Interviewer: The target is a DUF4164 family protein from Pseudomonadota: MADGNDAQRELNEITGALDVLFTLRVEFATWLEEAQSEERKEELDNVFRHVAAMEEEFQRRREAIAKQLAGG

The starting antibody Fv, numbered sequentially along each chain, is: VH: QVQLVQSGAEVKKPGASVKLSCKASGFTFTGYYISWVRQAPGQGLEWMGEIDPKSGETNYAQKFQGRVTITADTSTSTAYMELSSLRSEDTAVYYCARHLLYKPDAVGDGPLVLIISWGQGTLVTVSS VL: DIQMTQSPSSLSASVGDKVTITCHASQGISDSLAWYQQKPGKAPKPLIYAASRLLSGVPSRFSGGGSGADYTLTISSLQPEDFATYYCQQSYYYPITFGQGTKVEIK

Modelled complex:
């Protein structure tokens, strides 16, 4: 449906979003190293898992757009 | 606490095999790749390979292909590395480590890997 | 395999000095570079990823730069606790490879 310019723009936007999501994954994994209580550890690990799930979904969308651009 | 607790030191003869373990706790085991990195006495770091515990998929450095096997048991949150046909140059401290992996763009060869935490290391000595 | 060459192999510096360590890859690695600090008898710890991104909890005197095949780690004002060996690591091409290390000694 989208022309090549629209698909490329979406690919760029998703790539940017994935970069942010990875940065967040790193932050929460790093903070997990420093956590002192079980409650804090559970909070940080929970956020990490949600960020990872969003990242996985955006990776699927990026793959689909990249395939669309390659196949036309 | 995030911990990667490794099995104890090993002394082996040339030609033998060694299997090291790495017990993970304090994080979601399937949320990270597990790497094995070794360091010979007084030397630098050498990556041996990795496993994604979620899928069971592995990548090995070509240098170790055929001699190394990395596995993971998600029910016990434990990773293993087995190295066969040992020789004196395999004498090293072997680290397991958890790492994050990210592919920065849709094209390009490889990921960005950050090794975020490391086990205490296991000394394997190979001598006659 | 991508060769990672660090310079210098070792250095001595005084507290307060600016220290720069370079890392040269045998071909471009597109910022897929991390830096690690290892103190004697300890496992390495990460400092920087993606060439220039400082991990939380790492002192701001550490910074990373460079692009393509040539990267740097800078310590703007060396402290006694910075005595360690530093390694760069690329992951753009499998296998993941490390530089040979740079030992930083405090005078």
């Amino acid at each position: 449906m989208a022309d090549g310019n629209d698909a490329q723009r979406e690919l760029n936007e998703i790539t940017g979003a994935l970069d942010v999501l990875f940065t967040l994954r790193v932050e929460f994994a790093t903070w997990l190293e420093e956590a002192q209580s079980e409650e804090r550890k559970e909070e940080l690990d929970n956020v990490f898992r949600h960020v990872a799930a969003m990242e996985e979904e955006f990776q699927r969308r990026r793959e689909a757009i990249a395939k669309q651009l390659a196949g036309g | 606490q995030v911990q990667l607790v490794q099995s104890g030191a090993e002394v082996k003869k040339p030609g033998a095999s060694v299997k090291l373990s790495c017990k993970a706790s304090g994080f979601t085991f399937t949320g990270y790749y597990i790497s094995w990195v070794r360091q010979a006495p007084g030397q630098g770091l050498e990556w041996m390979g990795e496993i994604d515990p979620k899928s069971g998929e592995t990548n090995y450095a070509q240098k170790f292909q055929g001699r190394v096997t990395i596995t993971a048991d998600t029910s016990t949150s434990t990773a293993y590395m087995e190295l066969s046909s040992l020789r004196s140059e395999d004498t090293a401290v072997y680290y397991c480590a958890r790492h994050l992996l990210y592919k920065p763009d849709a094209v390009g060869d490889g990921p960005l890997v950050l090794i975020i935490s490391w086990g205490q290391g296991t000394l394997v000595t190979v001598s006659s | 395999d991508i060769q990672m060459t660090q310079s210098p192999s070792s250095l001595s510096a005084s507290v307060g000095d600016k220290v720069t360590i370079t890392c040269h890859a045998s071909q471009g690695i597109s910022d897929s570079l991390a830096w690690y600090q290892q103190k004697p008898g300890k496992a390495p710890k990460p400092l920087i990823y993606a060439a220039s991104r400082l991990l939380s909890g790492v002192p701001s005197r550490f910074s990373g730069g460079g692009s393509g095949a040539d990267y740097t780690l800078t310590i703007s004002s060396l402290q006694p606790e910075d005595f360690a060996t530093y390694y760069c690591q690329q992951s753009y091409y499998y296998p993941i490879t490390f530089g040979q290390g740079t030992k930083v000694e405090i005078k």

Designer: The structures and binding effects discussed here are all computed predictions, not measurements.

Interviewer: The first candidate has proline in place of heavy Gly31, glycine in place of heavy Arg98 and asparagine in place of light Arg53. What happens?

Designer: Gly31 grazes target Phe48, Arg98 forms a salt bridge with target Glu33, and Arg53 binds target Asp19 and Thr23. Predicted binding is essentially unchanged, so the start remains the running best. Proline packs against target Phe48 and Ala52 while both arginines' contacts vanish. Either the packing compensates or those salt bridges contribute little.

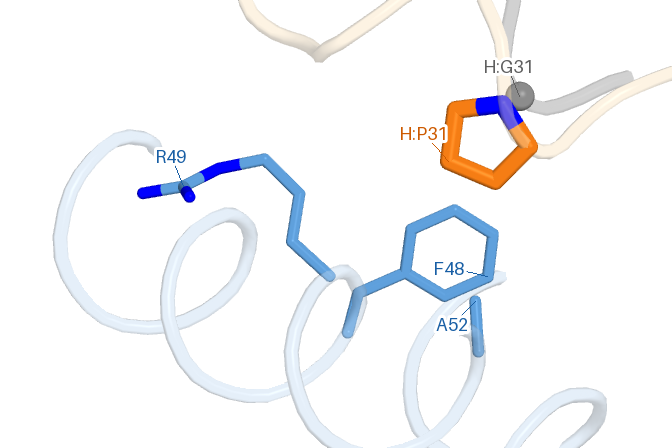
Proline (orange) in place of heavy Gly31 (gray), with target Phe48, Arg49 and Ala52 (blue). Dashes in these pictures mark polar contacts in a single prediction; the discussion ignores those that don't recur across predictions.

Interviewer: What about glutamine in place of heavy Thr28, histidine in place of heavy Arg98 and tryptophan in place of light Leu55?

Designer: Thr28 hydrogen-bonds to target Asp45 and rests against Arg49, Arg98 pairs with target Glu33, and Leu55 brushes target Thr30. The combination is predicted to be severely damaging. No reliable bound structure emerges, so the cause cannot be traced.

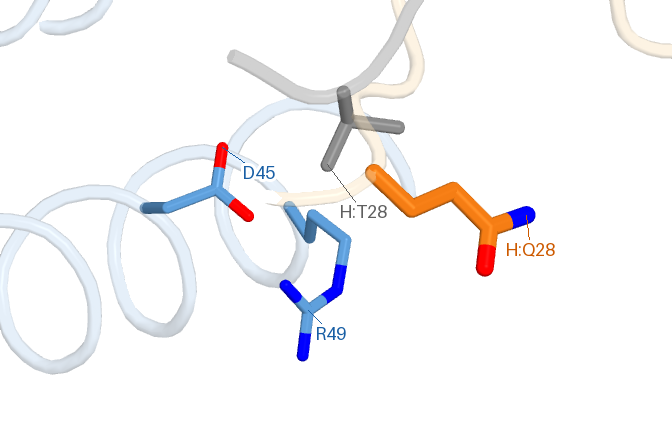
Glutamine in place of heavy Thr28, with target Asp45 and Arg49.

Interviewer: And lysine in place of heavy Thr28, with proline in place of heavy Asp105?

Designer: Thr28 holds target Asp45 and Arg49, while Asp105 only skims target Arg62. Predicted binding is reduced. Proline packs against Arg62, but lysine hardly reaches either of threonine's partners, and heavy Tyr102 releases target Asp19. A short hydroxyl side chain may suit Asp45 better than a long, flexible positive one.

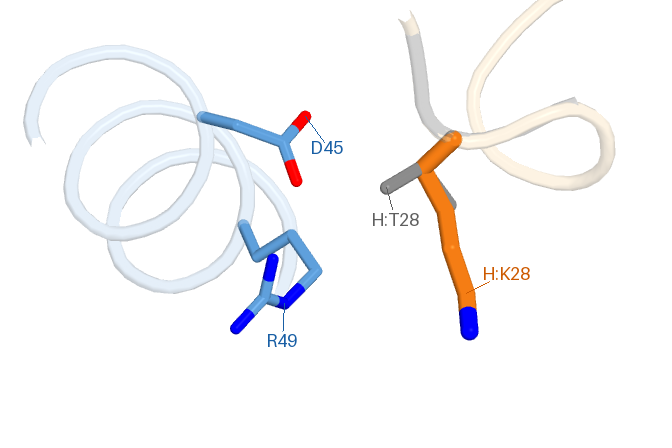
Lysine in place of heavy Thr28, with target Asp45 and Arg49.

Interviewer: How does CDR-H3 take glutamine in place of heavy Leu100 and tryptophan in place of heavy Lys103?

Designer: Leu100 nestles among target Phe22, Arg25, Val26 and Phe48, and Lys103 makes a backbone hydrogen bond with target Arg62. This is expected to be a much weaker binder, with no dependable placement on the target. Burying a polar amide in that greasy patch could be costly, though tryptophan may share the blame.

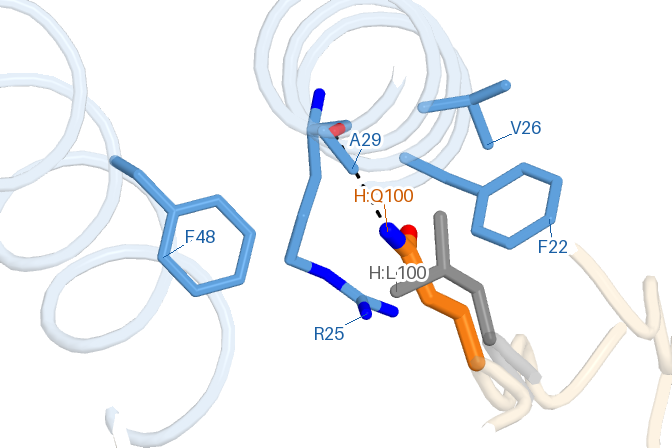
Glutamine in place of heavy Leu100, with target Phe22, Arg25, Val26 and Phe48.

Interviewer: What of isoleucine in place of heavy Leu101 and arginine in place of light Tyr93?

Designer: Leu101 bonds to target Arg25 through its backbone, and Tyr93 has no lasting contact. Both mutations together are predicted to be tolerated, without gain. The bond survives, presumably because it needs no particular side chain, and the arginine finds no partner.

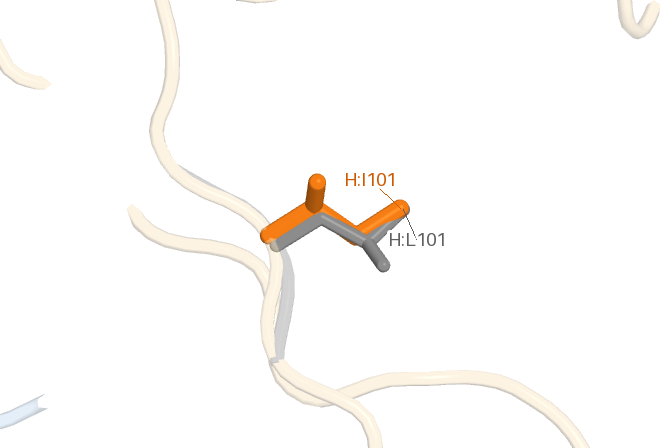
Isoleucine in place of heavy Leu101, with no target residue near enough to show.

Interviewer: Suppose we take aspartate in place of heavy Gly26.

Designer: That CDR-H1 glycine makes only glancing contact with target Leu32. The mutation is predicted to strengthen binding and enters the running best. Aspartate lies against target Lys41 and forms a salt bridge, which apparently outweighs repulsion from nearby target Glu38.

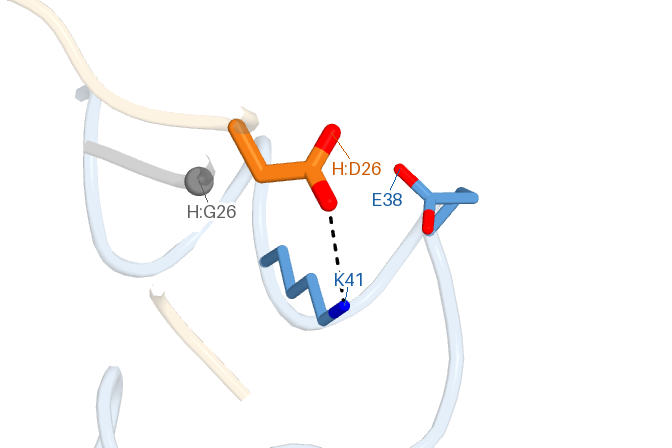
Aspartate in place of heavy Gly26, with target Glu38 and Lys41.

Interviewer: How about asparagine in place of heavy Gly31, lysine in place of heavy Leu101 and arginine in place of heavy Lys103?

Designer: All three now make backbone hydrogen bonds, the first two with target Arg25 and the third with target Arg62. The modelled interface deteriorates. Asparagine packs against target Phe48, but only position 101 keeps its bond, and heavy Thr28 slips off target Arg49. Those losses may be responsible, as may the added positive charge near Arg25.

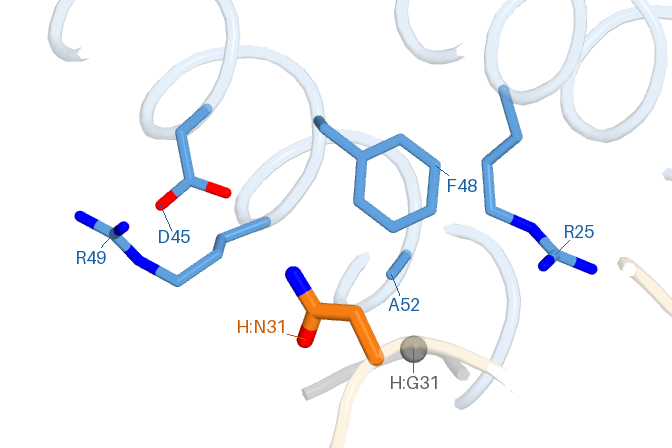
Asparagine in place of heavy Gly31, with target Arg25, Phe48 and Arg49.

Interviewer: What follows from aspartate in place of heavy Tyr32, glutamine in place of heavy Leu100 and leucine in place of heavy Asp105?

Designer: Tyr32 covers target Ala29 and Phe48, Leu100 fills the adjoining patch, and Asp105 grazes target Arg62. Predicted binding is sharply reduced. Glutamine hydrogen-bonds to target Arg25 and still meets Phe48 but abandons Phe22 and Val26, while the new aspartate scarcely reaches Phe48. Polar groups probably cannot replace this hydrophobic cover.

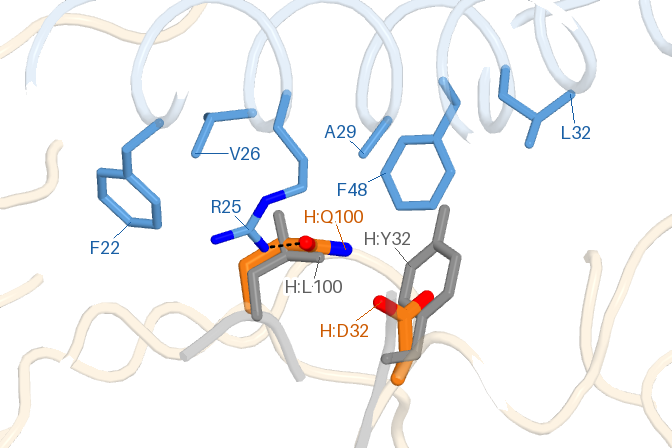
Glutamine in place of heavy Leu100 and aspartate in place of heavy Tyr32, with target Phe22, Val26, Ala29 and Phe48.

Interviewer: And tyrosine in place of heavy Leu100, alone?

Designer: Leucine sits against target Phe22, Arg25, Val26 and Phe48. The mutation is predicted to weaken binding greatly. Tyrosine keeps those neighbours, adds target Ala29 and bonds to the Arg25 backbone. However, heavy Tyr32 loses Ala29 and heavy Leu101 loses its bond to Arg25, suggesting that the ring crowds the site.

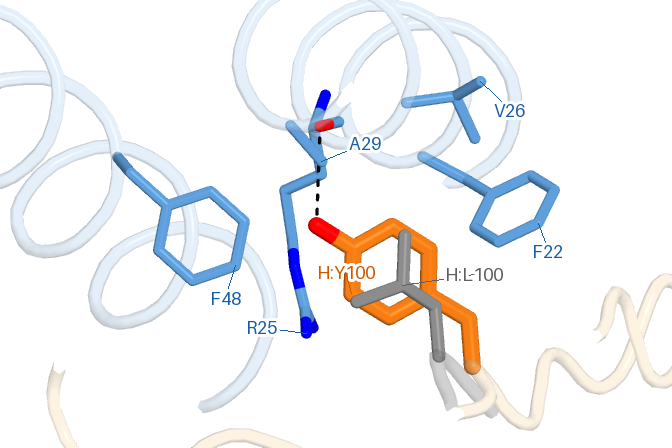
Tyrosine in place of heavy Leu100, with target Phe22, Arg25, Val26, Ala29 and Phe48.

Interviewer: What do valine in place of heavy Gly31 and tyrosine in place of heavy Val107 do?

Designer: Gly31 offers its backbone bond to target Arg25, and Val107 has no persistent contact. The pair is predicted to be advantageous and joins the running best. Valine packs against target Phe48 and Arg49, and tyrosine reaches target Leu11 and Ala66. Heavy Asp105 gains a salt bridge with target Arg62, although heavy Tyr102 lets go of target Asp19. Extra nonpolar burial is a plausible cause, but neither mutation can be credited separately.

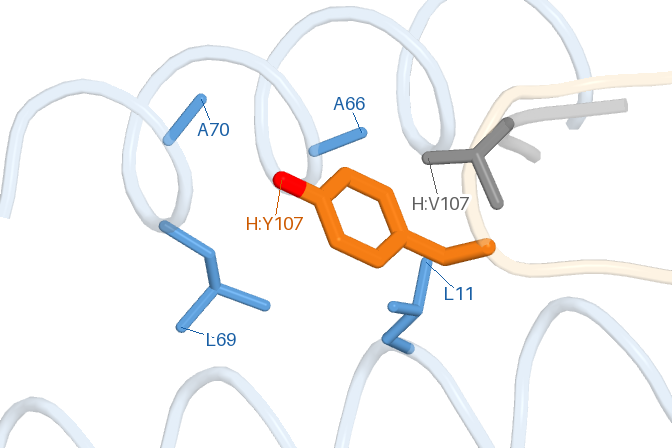
Tyrosine in place of heavy Val107, with target Leu11, Ala66 and Leu69.

Interviewer: Then what of methionine in place of heavy Tyr102, isoleucine in place of heavy Pro104 and aspartate in place of heavy Tyr107?

Designer: Tyr102 lies on target Leu18 and Phe22, Pro104 skims target Arg62, and Tyr107 covers target Leu11 and Ala66. Predicted binding is about the same, so the running best stands. Methionine retains Phe22, and aspartate gives up the ring's packing. Isoleucine makes a backbone bond with Arg62, and heavy Ala106 settles against Leu11 and Arg62. This stretch seems able to trade one contact for another.

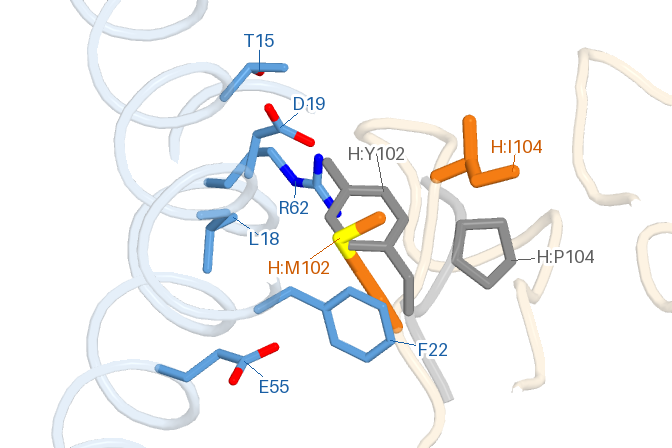
Methionine in place of heavy Tyr102 and isoleucine in place of heavy Pro104, with target Leu18, Phe22 and Arg62.

Interviewer: Consider serine in place of heavy Thr28, tyrosine in place of heavy Leu100 and phenylalanine in place of light Tyr49.

Designer: Thr28 bonds to target Asp45 and Arg49, while Leu100 and Tyr49 both press on target Phe22 and Val26. A far weaker binder is expected, and its position on the target is uncertain. The earlier result for tyrosine at 100 could account for this, leaving the other mutations unresolved.

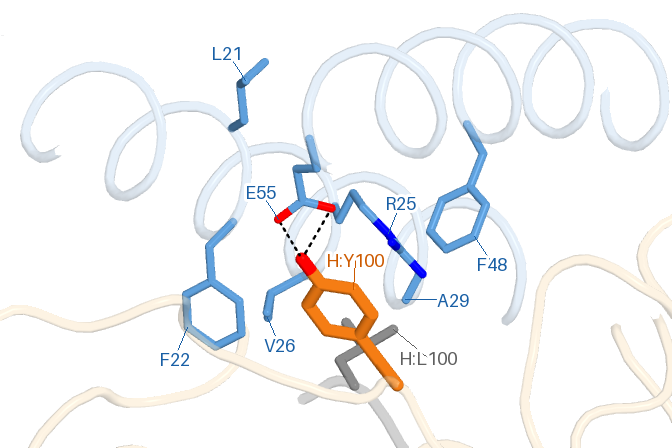
Tyrosine in place of heavy Leu100, with target Phe22, Val26 and Phe48.

Interviewer: How does a candidate fare with tyrosine in place of heavy Phe27, histidine in place of heavy Lys103 and serine in place of heavy Pro111?

Designer: Phe27 brushes target Leu32 and Asp45, Lys103 rests on target Gln59 and bonds to Arg62, and Pro111 has no stable contact. The modelled interface improves, making this the running best. None of the new side chains adds a contact, and histidine keeps the backbone bond. Heavy Tyr102 regains target Asp19, and heavy Asp105 swaps its Arg62 salt bridge for a backbone bond. The benefit may be indirect, through loop shape or less positive charge beside Arg62.

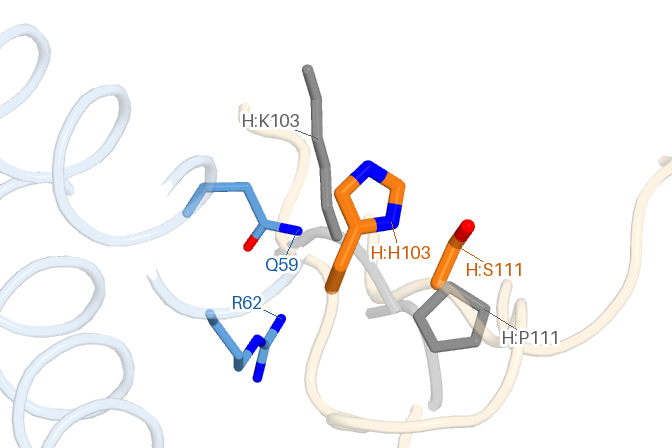
Histidine in place of heavy Lys103 and serine in place of heavy Pro111, with target Gln59 and Arg62.

Interviewer: What about tyrosine in place of heavy Leu114 and asparagine in place of light Ser56?

Designer: Leu114 touches target Val26, and Ser56 hydrogen-bonds to target Trp31. These mutations are predicted to be damaging. Tyrosine stays on Val26, while asparagine packs against Trp31 and bonds to target Glu27 instead. The contacts offer no clear explanation.

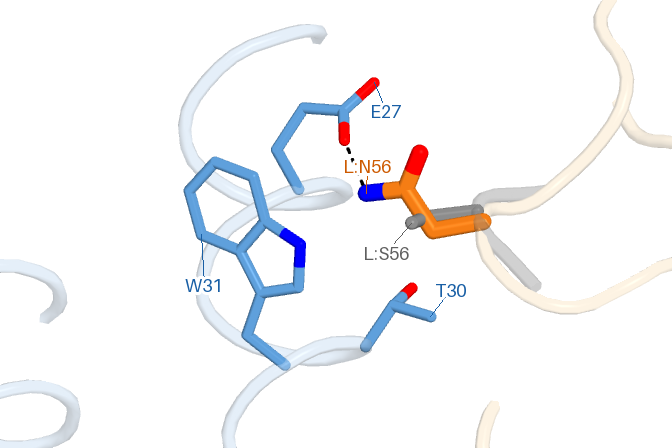
Asparagine in place of light Ser56, with target Glu27, Thr30 and Trp31.

Interviewer: And arginine in place of heavy Tyr32?

Designer: The ring packs against target Ala29 and Phe48. Predicted binding is greatly reduced. Arginine retains only Phe48, and heavy Asp26 loses its salt bridge to target Lys41. A charged side chain probably fits this nonpolar surface poorly and unsettles the rest of CDR-H1.

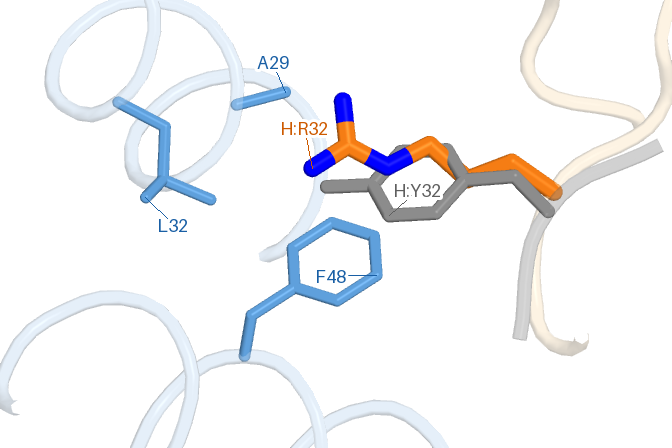
Arginine in place of heavy Tyr32, with target Ala29, Leu32 and Phe48.

Interviewer: What does aspartate in place of light Ser56 do?

Designer: Serine's partner is target Trp31. The mutation is predicted to be tolerated, leaving the running best as it is. Aspartate preserves the hydrogen bond, so either small acceptor appears sufficient.

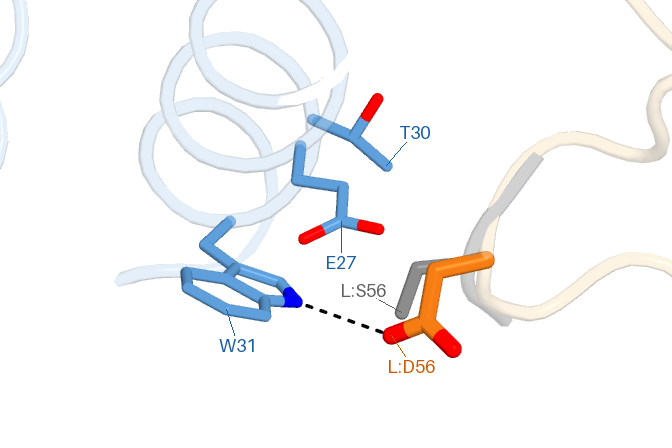
Aspartate in place of light Ser56, with target Glu27, Thr30 and Trp31.

Interviewer: How about glycine in place of heavy Thr28, isoleucine in place of heavy Val31 and threonine in place of heavy Pro104?

Designer: Thr28 grips target Asp45 and Arg49, Val31 lies on target Phe48 and Arg49, and Pro104 grazes target Thr15 and Arg62. The modelled interface deteriorates badly. Isoleucine keeps valine's contacts and the new threonine hardly touches the target. Glycine retains only the backbone bond to Asp45, and heavy Asp26 parts from target Lys41. Losing the Thr28 side chain is the likeliest cause, though it is not isolated.

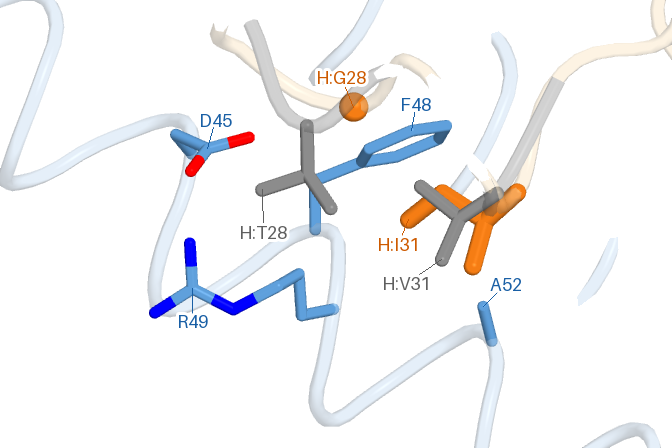
Isoleucine in place of heavy Val31 and glycine in place of heavy Thr28, with target Asp45, Phe48 and Arg49.

Interviewer: And phenylalanine in place of heavy Leu100?

Designer: Leucine currently contacts target Phe22, Val26 and Phe48. The mutation is predicted to weaken binding severely. The ring adds target Arg25 and Ala29, but heavy Ile116 loses Ala29 and heavy Asp105 loses its bond to target Arg62. Since tyrosine behaves similarly, ring size or shape looks more important than the hydroxyl.

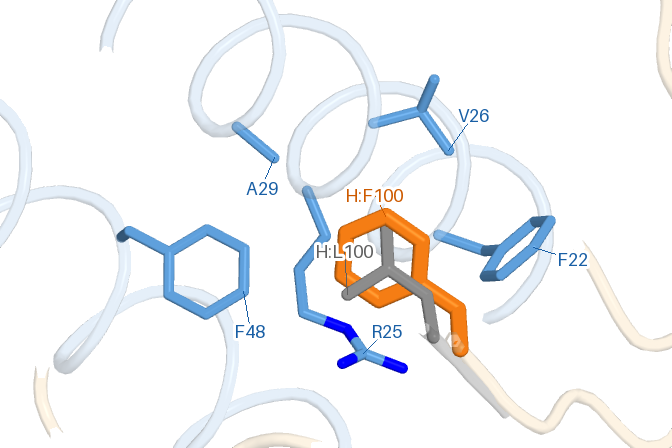
Phenylalanine in place of heavy Leu100, with target Phe22, Arg25, Val26, Ala29 and Phe48.

Interviewer: Which candidate is best overall?

Designer: The one carrying heavy Asp26, Tyr27, Val31, His103, Tyr107 and Ser111, with the light chain unchanged. It is expected to be a much stronger binder than the start, and its interface is modelled with confidence: VH: QVQLVQSGAEVKKPGASVKLSCKASDYTFTVYYISWVRQAPGQGLEWMGEIDPKSGETNYAQKFQGRVTITADTSTSTAYMELSSLRSEDTAVYYCARHLLYHPDAYGDGSLVLIISWGQGTLVTVSS VL: DIQMTQSPSSLSASVGDKVTITCHASQGISDSLAWYQQKPGKAPKPLIYAASRLLSGVPSRFSGGGSGADYTLTISSLQPEDFATYYCQQSYYYPITFGQGTKVEIK

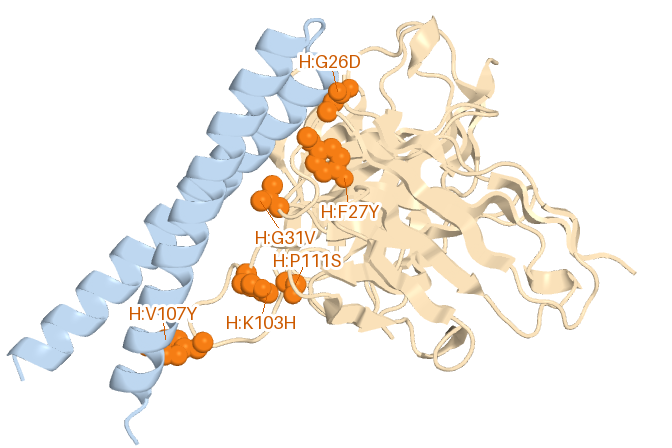
The whole final complex, with the target pale blue, the binder pale orange and side chains that differ from the start as orange spheres.

Interviewer: What does this target want from a binder?

Designer: The predictions favor close-fitting hydrophobic cover over the helical patch of target Phe22, Val26, Ala29 and Phe48. That means leucine at heavy 100 and tyrosine at heavy 32, with heavy Leu112, Leu114, Ile116 and light Tyr49 around them. Alongside, they favor threonine at heavy 28 for target Asp45 and Arg49, and aspartate at heavy 26 for target Lys41.

Valine at heavy 31 and tyrosine at heavy 107 extend the packing, although their benefit appears only jointly and the tyrosine seems replaceable. Backbone bonds from heavy 101 and 103 hold target Arg25 and Arg62, and serine or aspartate at light 56 serves target Trp31.

The predictions argue against aromatic rings at heavy 100 and arginine at heavy 32. From combined mutations only, they also discourage glutamine at 100, aspartate at 32 and replacing heavy Thr28. At heavy 100, a side chain that fits among its neighbours is favored over one that touches more of the target.